Designing a minibinder against a UbiD family decarboxylase

This site on the UbiD family decarboxylase from Phascolarctobacterium faecium presents several kinds of chemistry at once. A strand offers backbone groups for hydrogen bonding, a neighbouring helix carries nonpolar side chains, and a loop between them holds positive charges. The 67-residue minibinder studied here has to meet them all with one small surface.

Target sequence: MYAVIAMKQRYANEARHVILSAMSSNVRPKWIVVVDPDINVHDSAEVEWALSFRVDPGRDVILVNNVPSAPLDPSSHGDSLQEKTNSTIGIDATMPFGKLYATVAEVAGWEDYSFPEISSER

Starting binder sequence: SPDLEELLRAALELVRSIRRAIPDAEILAVEMNDDDDDGPTAYVEARRKDDDDDDEIDVEVRAERRR

Predicted starting complex, target first:
Amino acid sequence: MYAVIAMKQRYANEARHVILSAMSSNVRPKWIVVVDPDINVHDSAEVEWALSFRVDPGRDVILVNNVPSAPLDPSSHGDSLQEKTNSTIGIDATMPFGKLYATVAEVAGWEDYSFPEISSER
Amino acid sequence: SPDLEELLRAALELVRSIRRAIPDAEILAVEMNDDDDDGPTAYVEARRKDDDDDDEIDVEVRAERRR
């Protein structure tokens, strides 16, 4: 099971608070991704874009090992339903709080847009 | 579809758990889709009670049943 949450943060690292709250649910999603509000959660390509450009895997991933897993998840470990465990991953794919960055719409919709270039004068 | 009902229940429970971090979140809409290529999805739209501009929270839950 895979969950994507688009939200605007009201304070720094609120996305991480939301990830932790979602991980404590009885649902036990394997993947929880939080993205900024400019990401259309219905569009897998936009979500993949955010994972590619707004995630530092060394800083933005929350991994929790040895949690109770879904009973029929084929990636789970254990010999009985009560012993089955897995890992849950949360990914903060939001931009740093309070910073201004290009949106997906600005980047994706401007094929003829000339980007500012640093011209090297020789 | 029993898979869609289970997925919807999961999405609503997930929103309930998220309310521990965001207690003002209210559910506005619930949708279910069963797309052949993407598999079944459940979508919950919520918003915070504050200023109206940027307080929407969109939650989408996907289960891949393929195989």

In the starting design, the binder's third strand pairs with the target backbone: Asp58 with target Ala6, Glu60 with target Val4, and Arg62 with target Tyr2. The binder's helix lies across target Val18, Ala22 and Val27, while Asp50 and Asp54 form salt bridges with target Arg10 and Lys8, respectively. Residues belong to the binder unless marked as the target's.

All structures and outcomes here are computed predictions, not laboratory measurements. Each variant is made from, and compared with, the best design so far, called the parent sequence.

Variant 1. For Leu7 to Ser, Val59 to Ile and Glu60 to Asp, the predicted change in binding is negligible. Ser7 gives up a marginal contact with target Met1, and Ile59 rests on target Ile5 as valine does. The shorter Asp60 loses a hydrogen bond to target His42 but keeps its backbone pairing, which suggests that the lost bond is dispensable. The parent sequence stays.

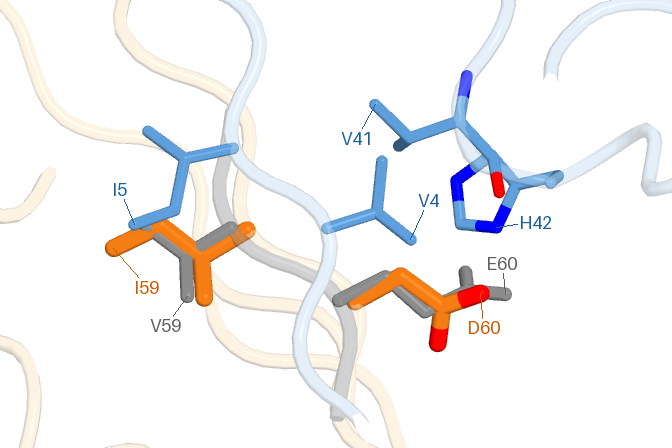
Glu60 to Asp and Val59 to Ile beside target Val4, Ile5, Val41 and His42, with old side chains gray, new ones orange and target residues blue. The close-ups each come from a single predicted structure, whose polar contacts are dashed; the discussion ignores those that don't recur across predictions.

Variant 2. For the variant with Ala10 to Lys, Ile22 to His, Arg48 to Tyr and Arg62 to Pro, the interface is predicted to bind far worse. No reliable pose emerges, so only the old contacts offer clues. Proline lacks an amide hydrogen and may disrupt pairing with target Tyr2, tyrosine cannot reproduce Arg48's salt bridge to target Glu14, and histidine brings polarity to the contact with target Met7 and Val18. All four are discarded.

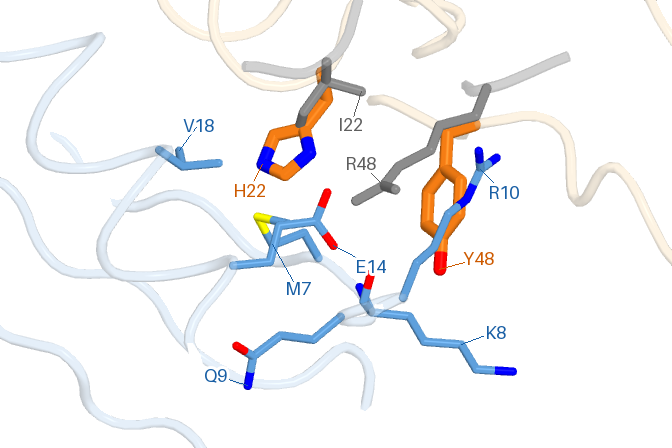
Arg48 to Tyr and Ile22 to His, laid onto the parent's pose, near target Met7, Lys8, Arg10, Glu14 and Val18.

Variant 3. Under Ala21 to Arg and Asp58 to His, the predicted affinity moves downward. In the parent sequence, little Ala21 fits against target His17 and Val18, where arginine may be too large, and Asp58 bonds through its backbone. The variant cannot be placed with confidence, so crowding is only an inference. Neither substitution is kept.

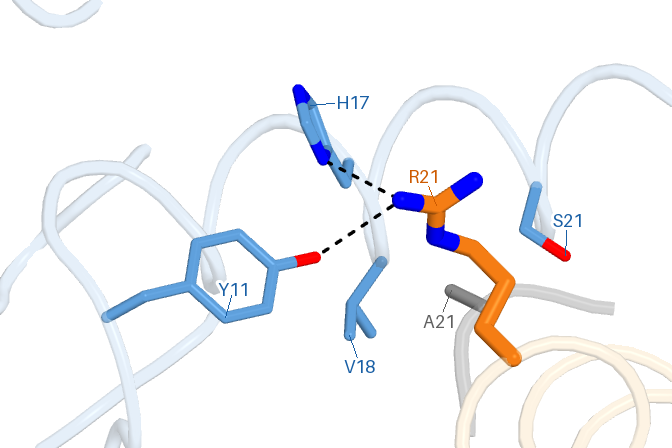
Ala21 to Arg beside target Tyr11, His17, Val18 and Ser21.

Variant 4. With Ala25 to Ile and Asp55 to Gln, the binder may well bind far more avidly, according to the prediction. Neither position, in the first strand and a loop respectively, holds a steady target contact before or after. Yet the pose shifts: Ser17 gains a hydrogen bond to target Ser25, Glu56 forms a salt bridge with target Lys8, and Asp58 and Glu60 now pair with target Lys8 and Ala6. The effect seems indirect, perhaps through the binder's own fold. This becomes the parent sequence.

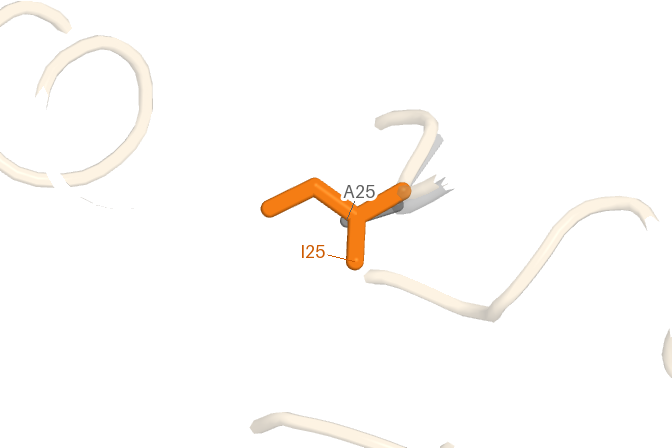
Ala25 to Ile, with no target residue near enough to draw.

Variant 5. Probably, Leu14 to Phe, Tyr43 to Glu, Arg48 to Phe and Asp58 to Ser leave the modelled binder holding the target far less tightly. Its placement becomes uncertain. Phenylalanine may crowd the spot where Leu14 meets target Ala22, glutamate removes the ring lying against target Val41 and His42, and position 48 again loses its charge. Any of these could contribute, and none is retained.

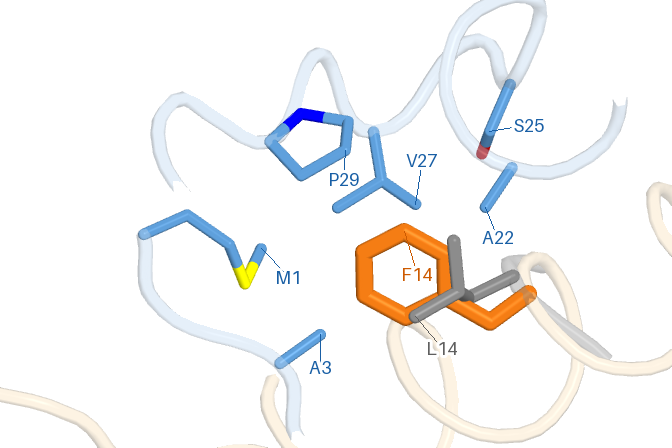
Leu14 to Phe among target Met1, Ala3, Ala22, Ser25, Val27 and Pro29.

Variant 6. For Arg48 to Gln, Ala63 to Glu and Glu64 to Tyr, the computed change in binding is a decrease. Gln48, in the second strand, hydrogen bonds to target Arg10 but loses arginine's links to target Glu14 and the target Lys8 backbone. Those links may outweigh any repulsion between the arginines. However, Tyr64 also loses backbone pairing with target Tyr2, Glu63 remains peripheral, and the pose shifts, so the cause is not isolated. The parent sequence stands.

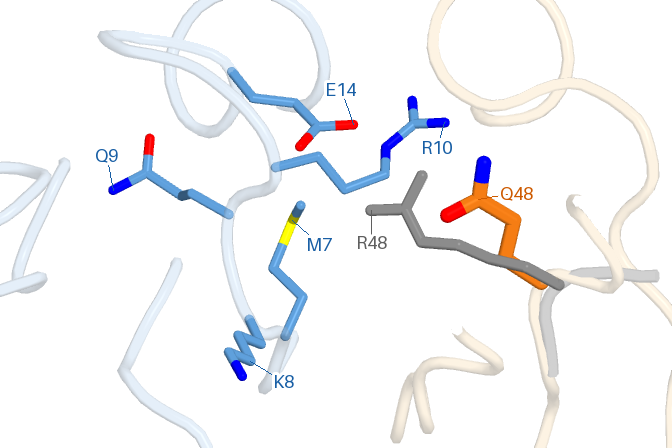
Arg48 to Gln near target Lys8, Arg10 and Glu14.

Variant 7. For the variant with Ser17 to His, Ala21 to Tyr and Arg48 to Leu, the interface is expected to bind far worse. Rings replace two small helix residues that sit against target Ser25, His17 and Val18, while leucine cannot make arginine's polar contacts. Crowding and lost charge pairing are plausible, though there is no trustworthy pose to check. The variant is dropped.

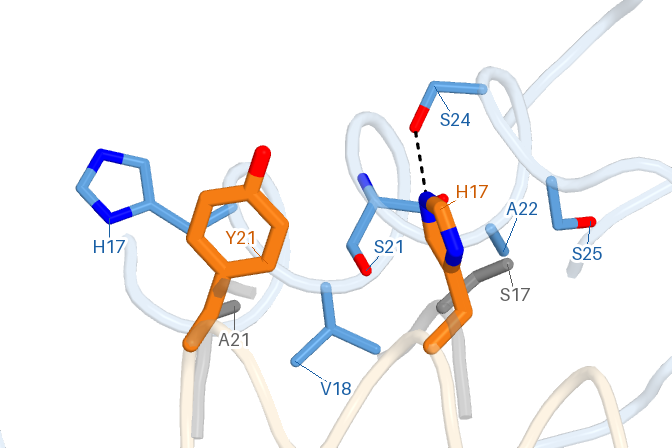
Ser17 to His and Ala21 to Tyr facing target His17, Val18, Ser21 and Ser25.

Variant 8. Under Ala10 to Lys and Asp53 to Pro, the computed affinity falls. Lys10 keeps the helix's contact with target Val27 and adds target Met1, while loop position 53 stays off the interface. Glu56 loses its salt bridge to target Lys8, but Asp51 gains one to target Arg10. This exchange does not clearly explain the decline, and the parent sequence is unchanged.

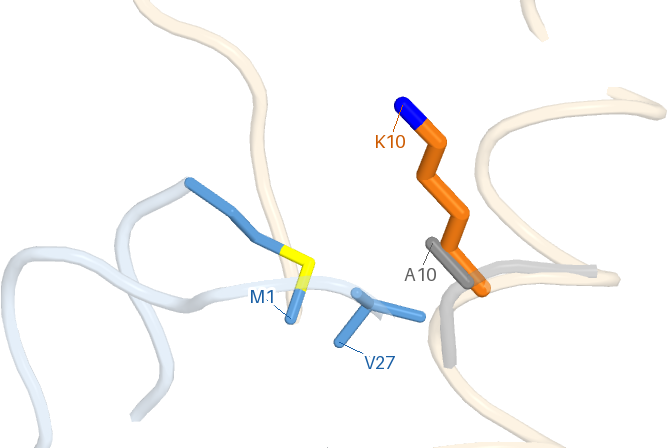
Ala10 to Lys beside target Met1 and Val27.

Variant 9. With Leu14 to Val, Arg20 to Val and Asp58 to Lys, the modelled binder may well bind much as before. Position 14 trades target Ala22 for target Pro29, Val20 loses the hydrogen bond to target Ser24, and Lys58 pairs with target Ala6 as the pose shifts. The Ser17 and Glu56 bonds gained in variant 4 disappear, suggesting that they alone do not explain that improvement. Nothing is carried forward.

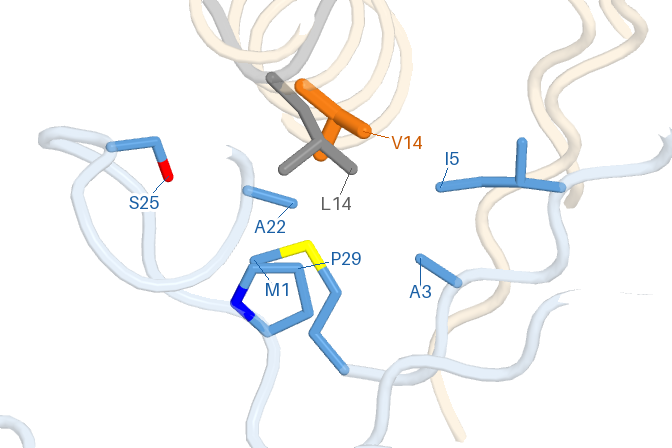
Leu14 to Val near target Ile5, Ala22 and Pro29.

Variant 10. Probably, Glu13 to Gln, Arg20 to His, Tyr43 to Asp and Glu60 to Gln leave the binder with a looser predicted hold. Gln13 preserves its contact with target Val27, and Gln60 adds a hydrogen bond to target His42. But Asp43 no longer reaches target Val41, and hydrogen bonds to target Ser24 and Ser44 are lost. Replacing a ring with a short acid may leave nonpolar surface poorly covered. The parent sequence remains.

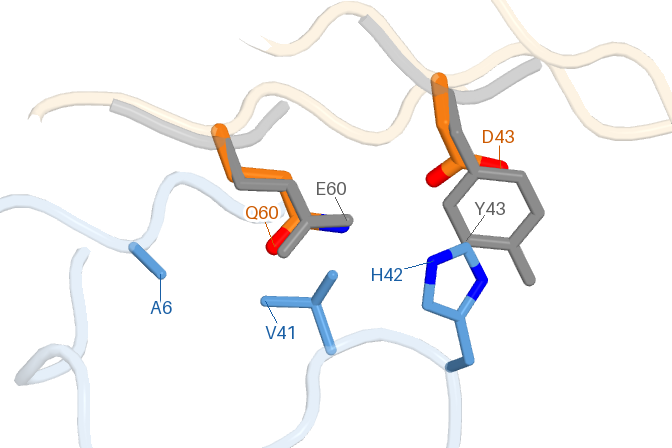
Glu60 to Gln and Tyr43 to Asp beside target Ala6, Val41 and His42.

Variant 11. For Asp37 to Pro, Asp53 to Pro, Glu60 to Leu and Arg66 to Gln, the predicted change in binding is an increase. Leu60 sets a nonpolar side chain against target Val41, plausibly a better match than glutamate, and its backbone pairs with target Val4 again. Ile22 and Ile57 regain contact with target Met7, while Gln66 lets go of target Tyr2. The prolines have no steady target contact but might stiffen their loops. All four enter the parent sequence, their contributions unresolved.

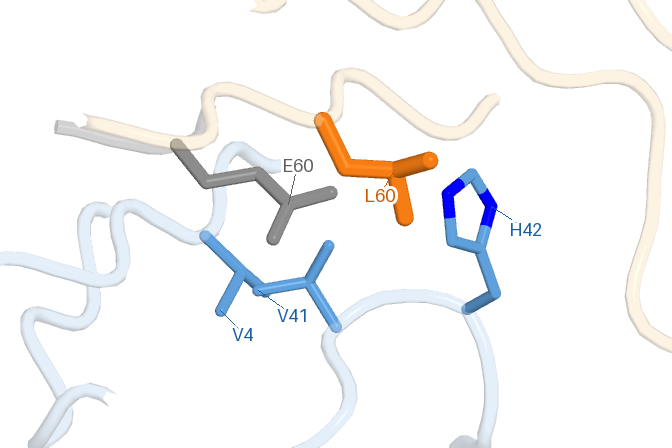
Glu60 to Leu near target Val4, Val41 and His42, with the old binder laid onto the new pose.

Variant 12. For the variant with Ile22 to Val, Glu31 to Asp, Tyr43 to Arg and Leu60 to Tyr, the modelled interface binds worse. Val22, one carbon shorter, only grazes target Met7 and Val18. Arg43 loses target Val41, and Asp31 loses a faint contact with target His42. Tyr60 touches more of the target than leucine does, so thinner nonpolar packing at 22 and 43 is one possible cause. The variant is set aside.

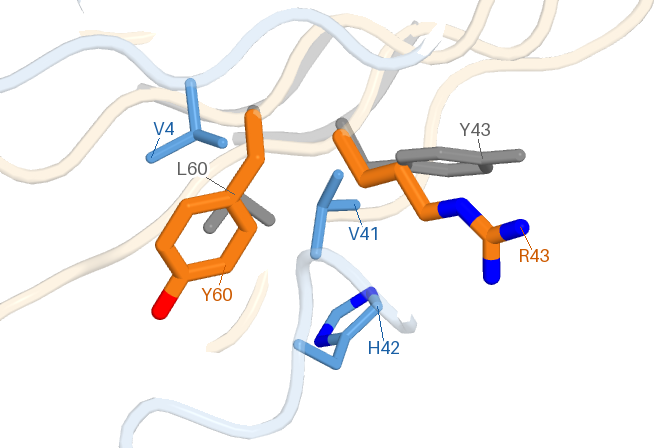
Leu60 to Tyr and Tyr43 to Arg beside target Val4, Val41 and His42.

Variant 13. Under Glu13 to Gln and Asp58 to Asn, the predicted affinity hardly moves. Each acid becomes an amide of similar shape. Gln13 still leans on target Val27, and Asn58 keeps its backbone bond to target Ala6 while losing touch with target Val41. Neither retained contact needs a negative charge, which may explain the tolerance. The parent sequence keeps both acids.

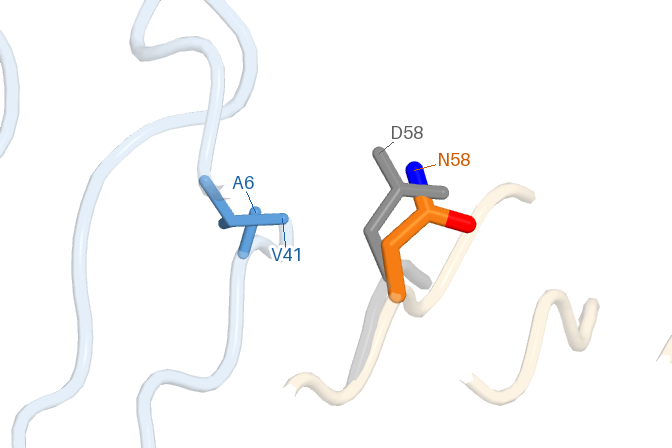
Asp58 to Asn with target Ala6 and Val41.

Variant 14. With Ala10 to Phe and Arg62 to Glu, the binder may well bind less avidly, as computed. Phe10 extends the helix's contacts to target Pro29. Glu62 preserves backbone pairing with target Tyr2 but loses the packing against that residue and the hydrogen bond to target Ser44. Arginine's long, flat-tipped side chain may suit an aromatic neighbour better, although Phe10 could also contribute. Both substitutions are dropped.

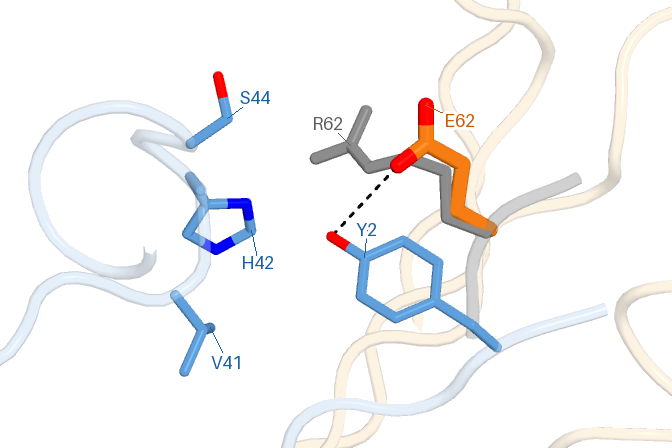
Arg62 to Glu near target Tyr2, Val41, His42 and Ser44.

Variant 15. Probably, Ala10 to Lys, Pro40 to Ile and Tyr43 to Phe leave the binder with a tighter predicted hold. Phe43 still covers target Val41 and His42, so the hydroxyl appears unnecessary. Lys10 touches target Val27 but not target Met1, Ile40 makes no steady contact, and Asp50 and Asp52 gain salt bridges to target Arg10. Lys10 also occurs in variants 2 and 8, a caution against crediting it alone. All three join the parent sequence.

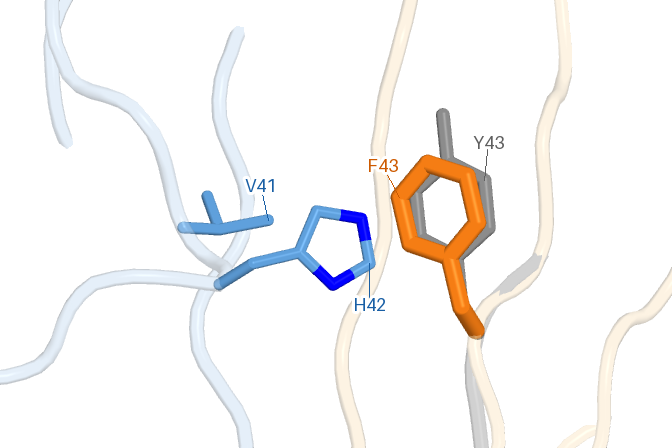
Tyr43 to Phe against target Val41 and His42.

Variant 16. For Ser17 to Lys, Asp50 to Thr and Asp58 to Lys, the expected change in binding is a decrease. Both lysines preserve the old contacts, with target Ser25 and Ala6, but positions 50 and 52 lose their salt bridges to target Arg10. A less negative binder may complement this basic loop less well. Lys58 is tolerated in variant 9, which points toward the other substitutions or the combination. None is adopted.

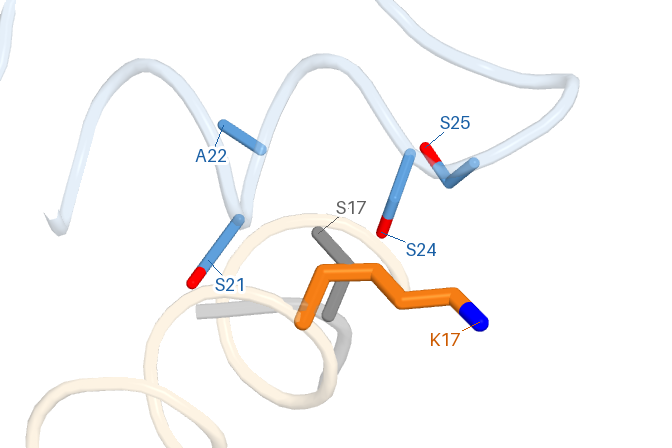
Ser17 to Lys beside target Ser21, Ala22, Ser24 and Ser25.

Variant 17. For the variant with Ser17 to Ala, Arg20 to Leu, Leu60 to Thr and Glu64 to Pro, the interface is predicted to bind about the same. Ala17 still meets target Ser25, and Leu20 exchanges a hydrogen bond to target Ser24 for contact with target Ser21. Thr60 keeps leucine's contacts and adds a hydrogen bond to the target Val41 backbone, while position 64 stays at the fringe. Gains and losses may cancel, and the parent sequence stays.

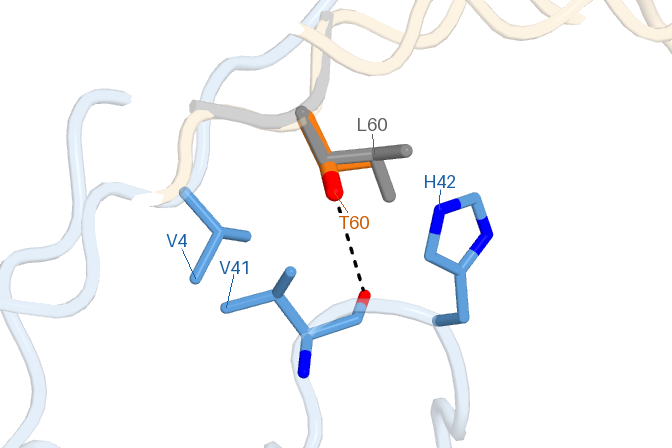
Leu60 to Thr near target Val4, Val41 and His42.

Variant 18. Under Val61 to Phe and Arg62 to Tyr, the modelled affinity moves downward. Phe61 reaches beyond target Met1 to target Ala3 and Val27, and Tyr62 retains both pairing and packing with target Tyr2. Meanwhile Ile18 loses contact with target Ile5, hinting that extra bulk on the strand disturbs the seating of the helix. Neither substitution is kept.

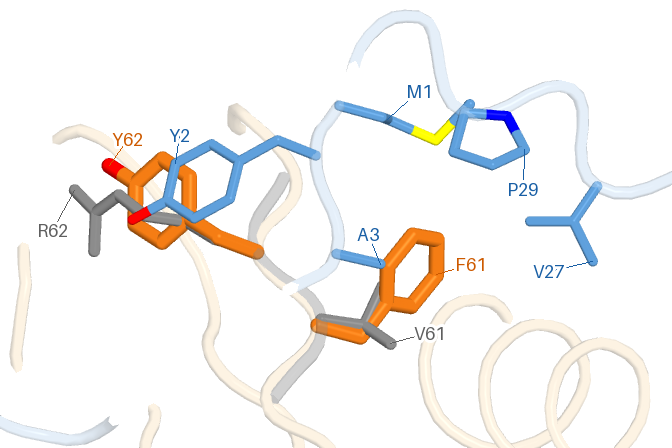
Val61 to Phe and Arg62 to Tyr among target Met1, Tyr2, Ala3, Val27 and Pro29.

The best design overall is variant 15, predicted to bind far better than the start. It combines the substitutions of variants 4, 11 and 15, giving Lys10, Ile25, Pro37, Ile40, Phe43, Pro53, Gln55, Leu60 and Gln66.

Final binder sequence: SPDLEELLRKALELVRSIRRAIPDIEILAVEMNDDDPDGITAFVEARRKDDDPDQEIDVLVRAERQR

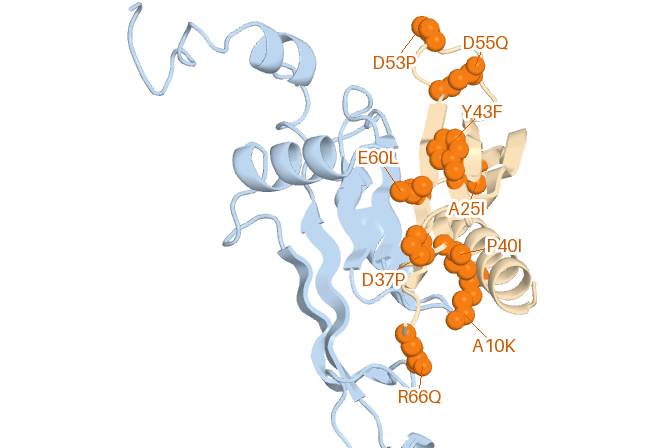
The final complex, with the target pale blue, the binder pale orange and side chains that differ from the start as orange spheres.

For this target, the predictions favor a strand that pairs through positions 58, 60 and 62 with target Ala6, Val4 and Tyr2, while aliphatic side chains at 57, 59 and 61 meet target Met7, Ile5 and Met1. Leucine or threonine fits at 60, and arginine is the best-supported choice at 62. Beside target Val41 and His42, position 43 appears to want an uncharged aromatic ring. Along the helix and just past it, the favored pattern is nonpolar residues at 14, 18 and 22, with small ones at 17 and 21. Charge seems most useful in Arg48, facing target Glu14, and in the loop aspartates at 50, 52 and 54, facing target Lys8 and Arg10.

The predictions discourage replacing Arg48 or Arg62, putting a charge at 43, shortening Ile22, and adding bulk at 14, 17, 21 or 61. Because every variant combines substitutions, these are trends and not isolated effects. Positions outside the interface also deserve attention, since the largest predicted gain comes from a pair of substitutions with no steady target contact.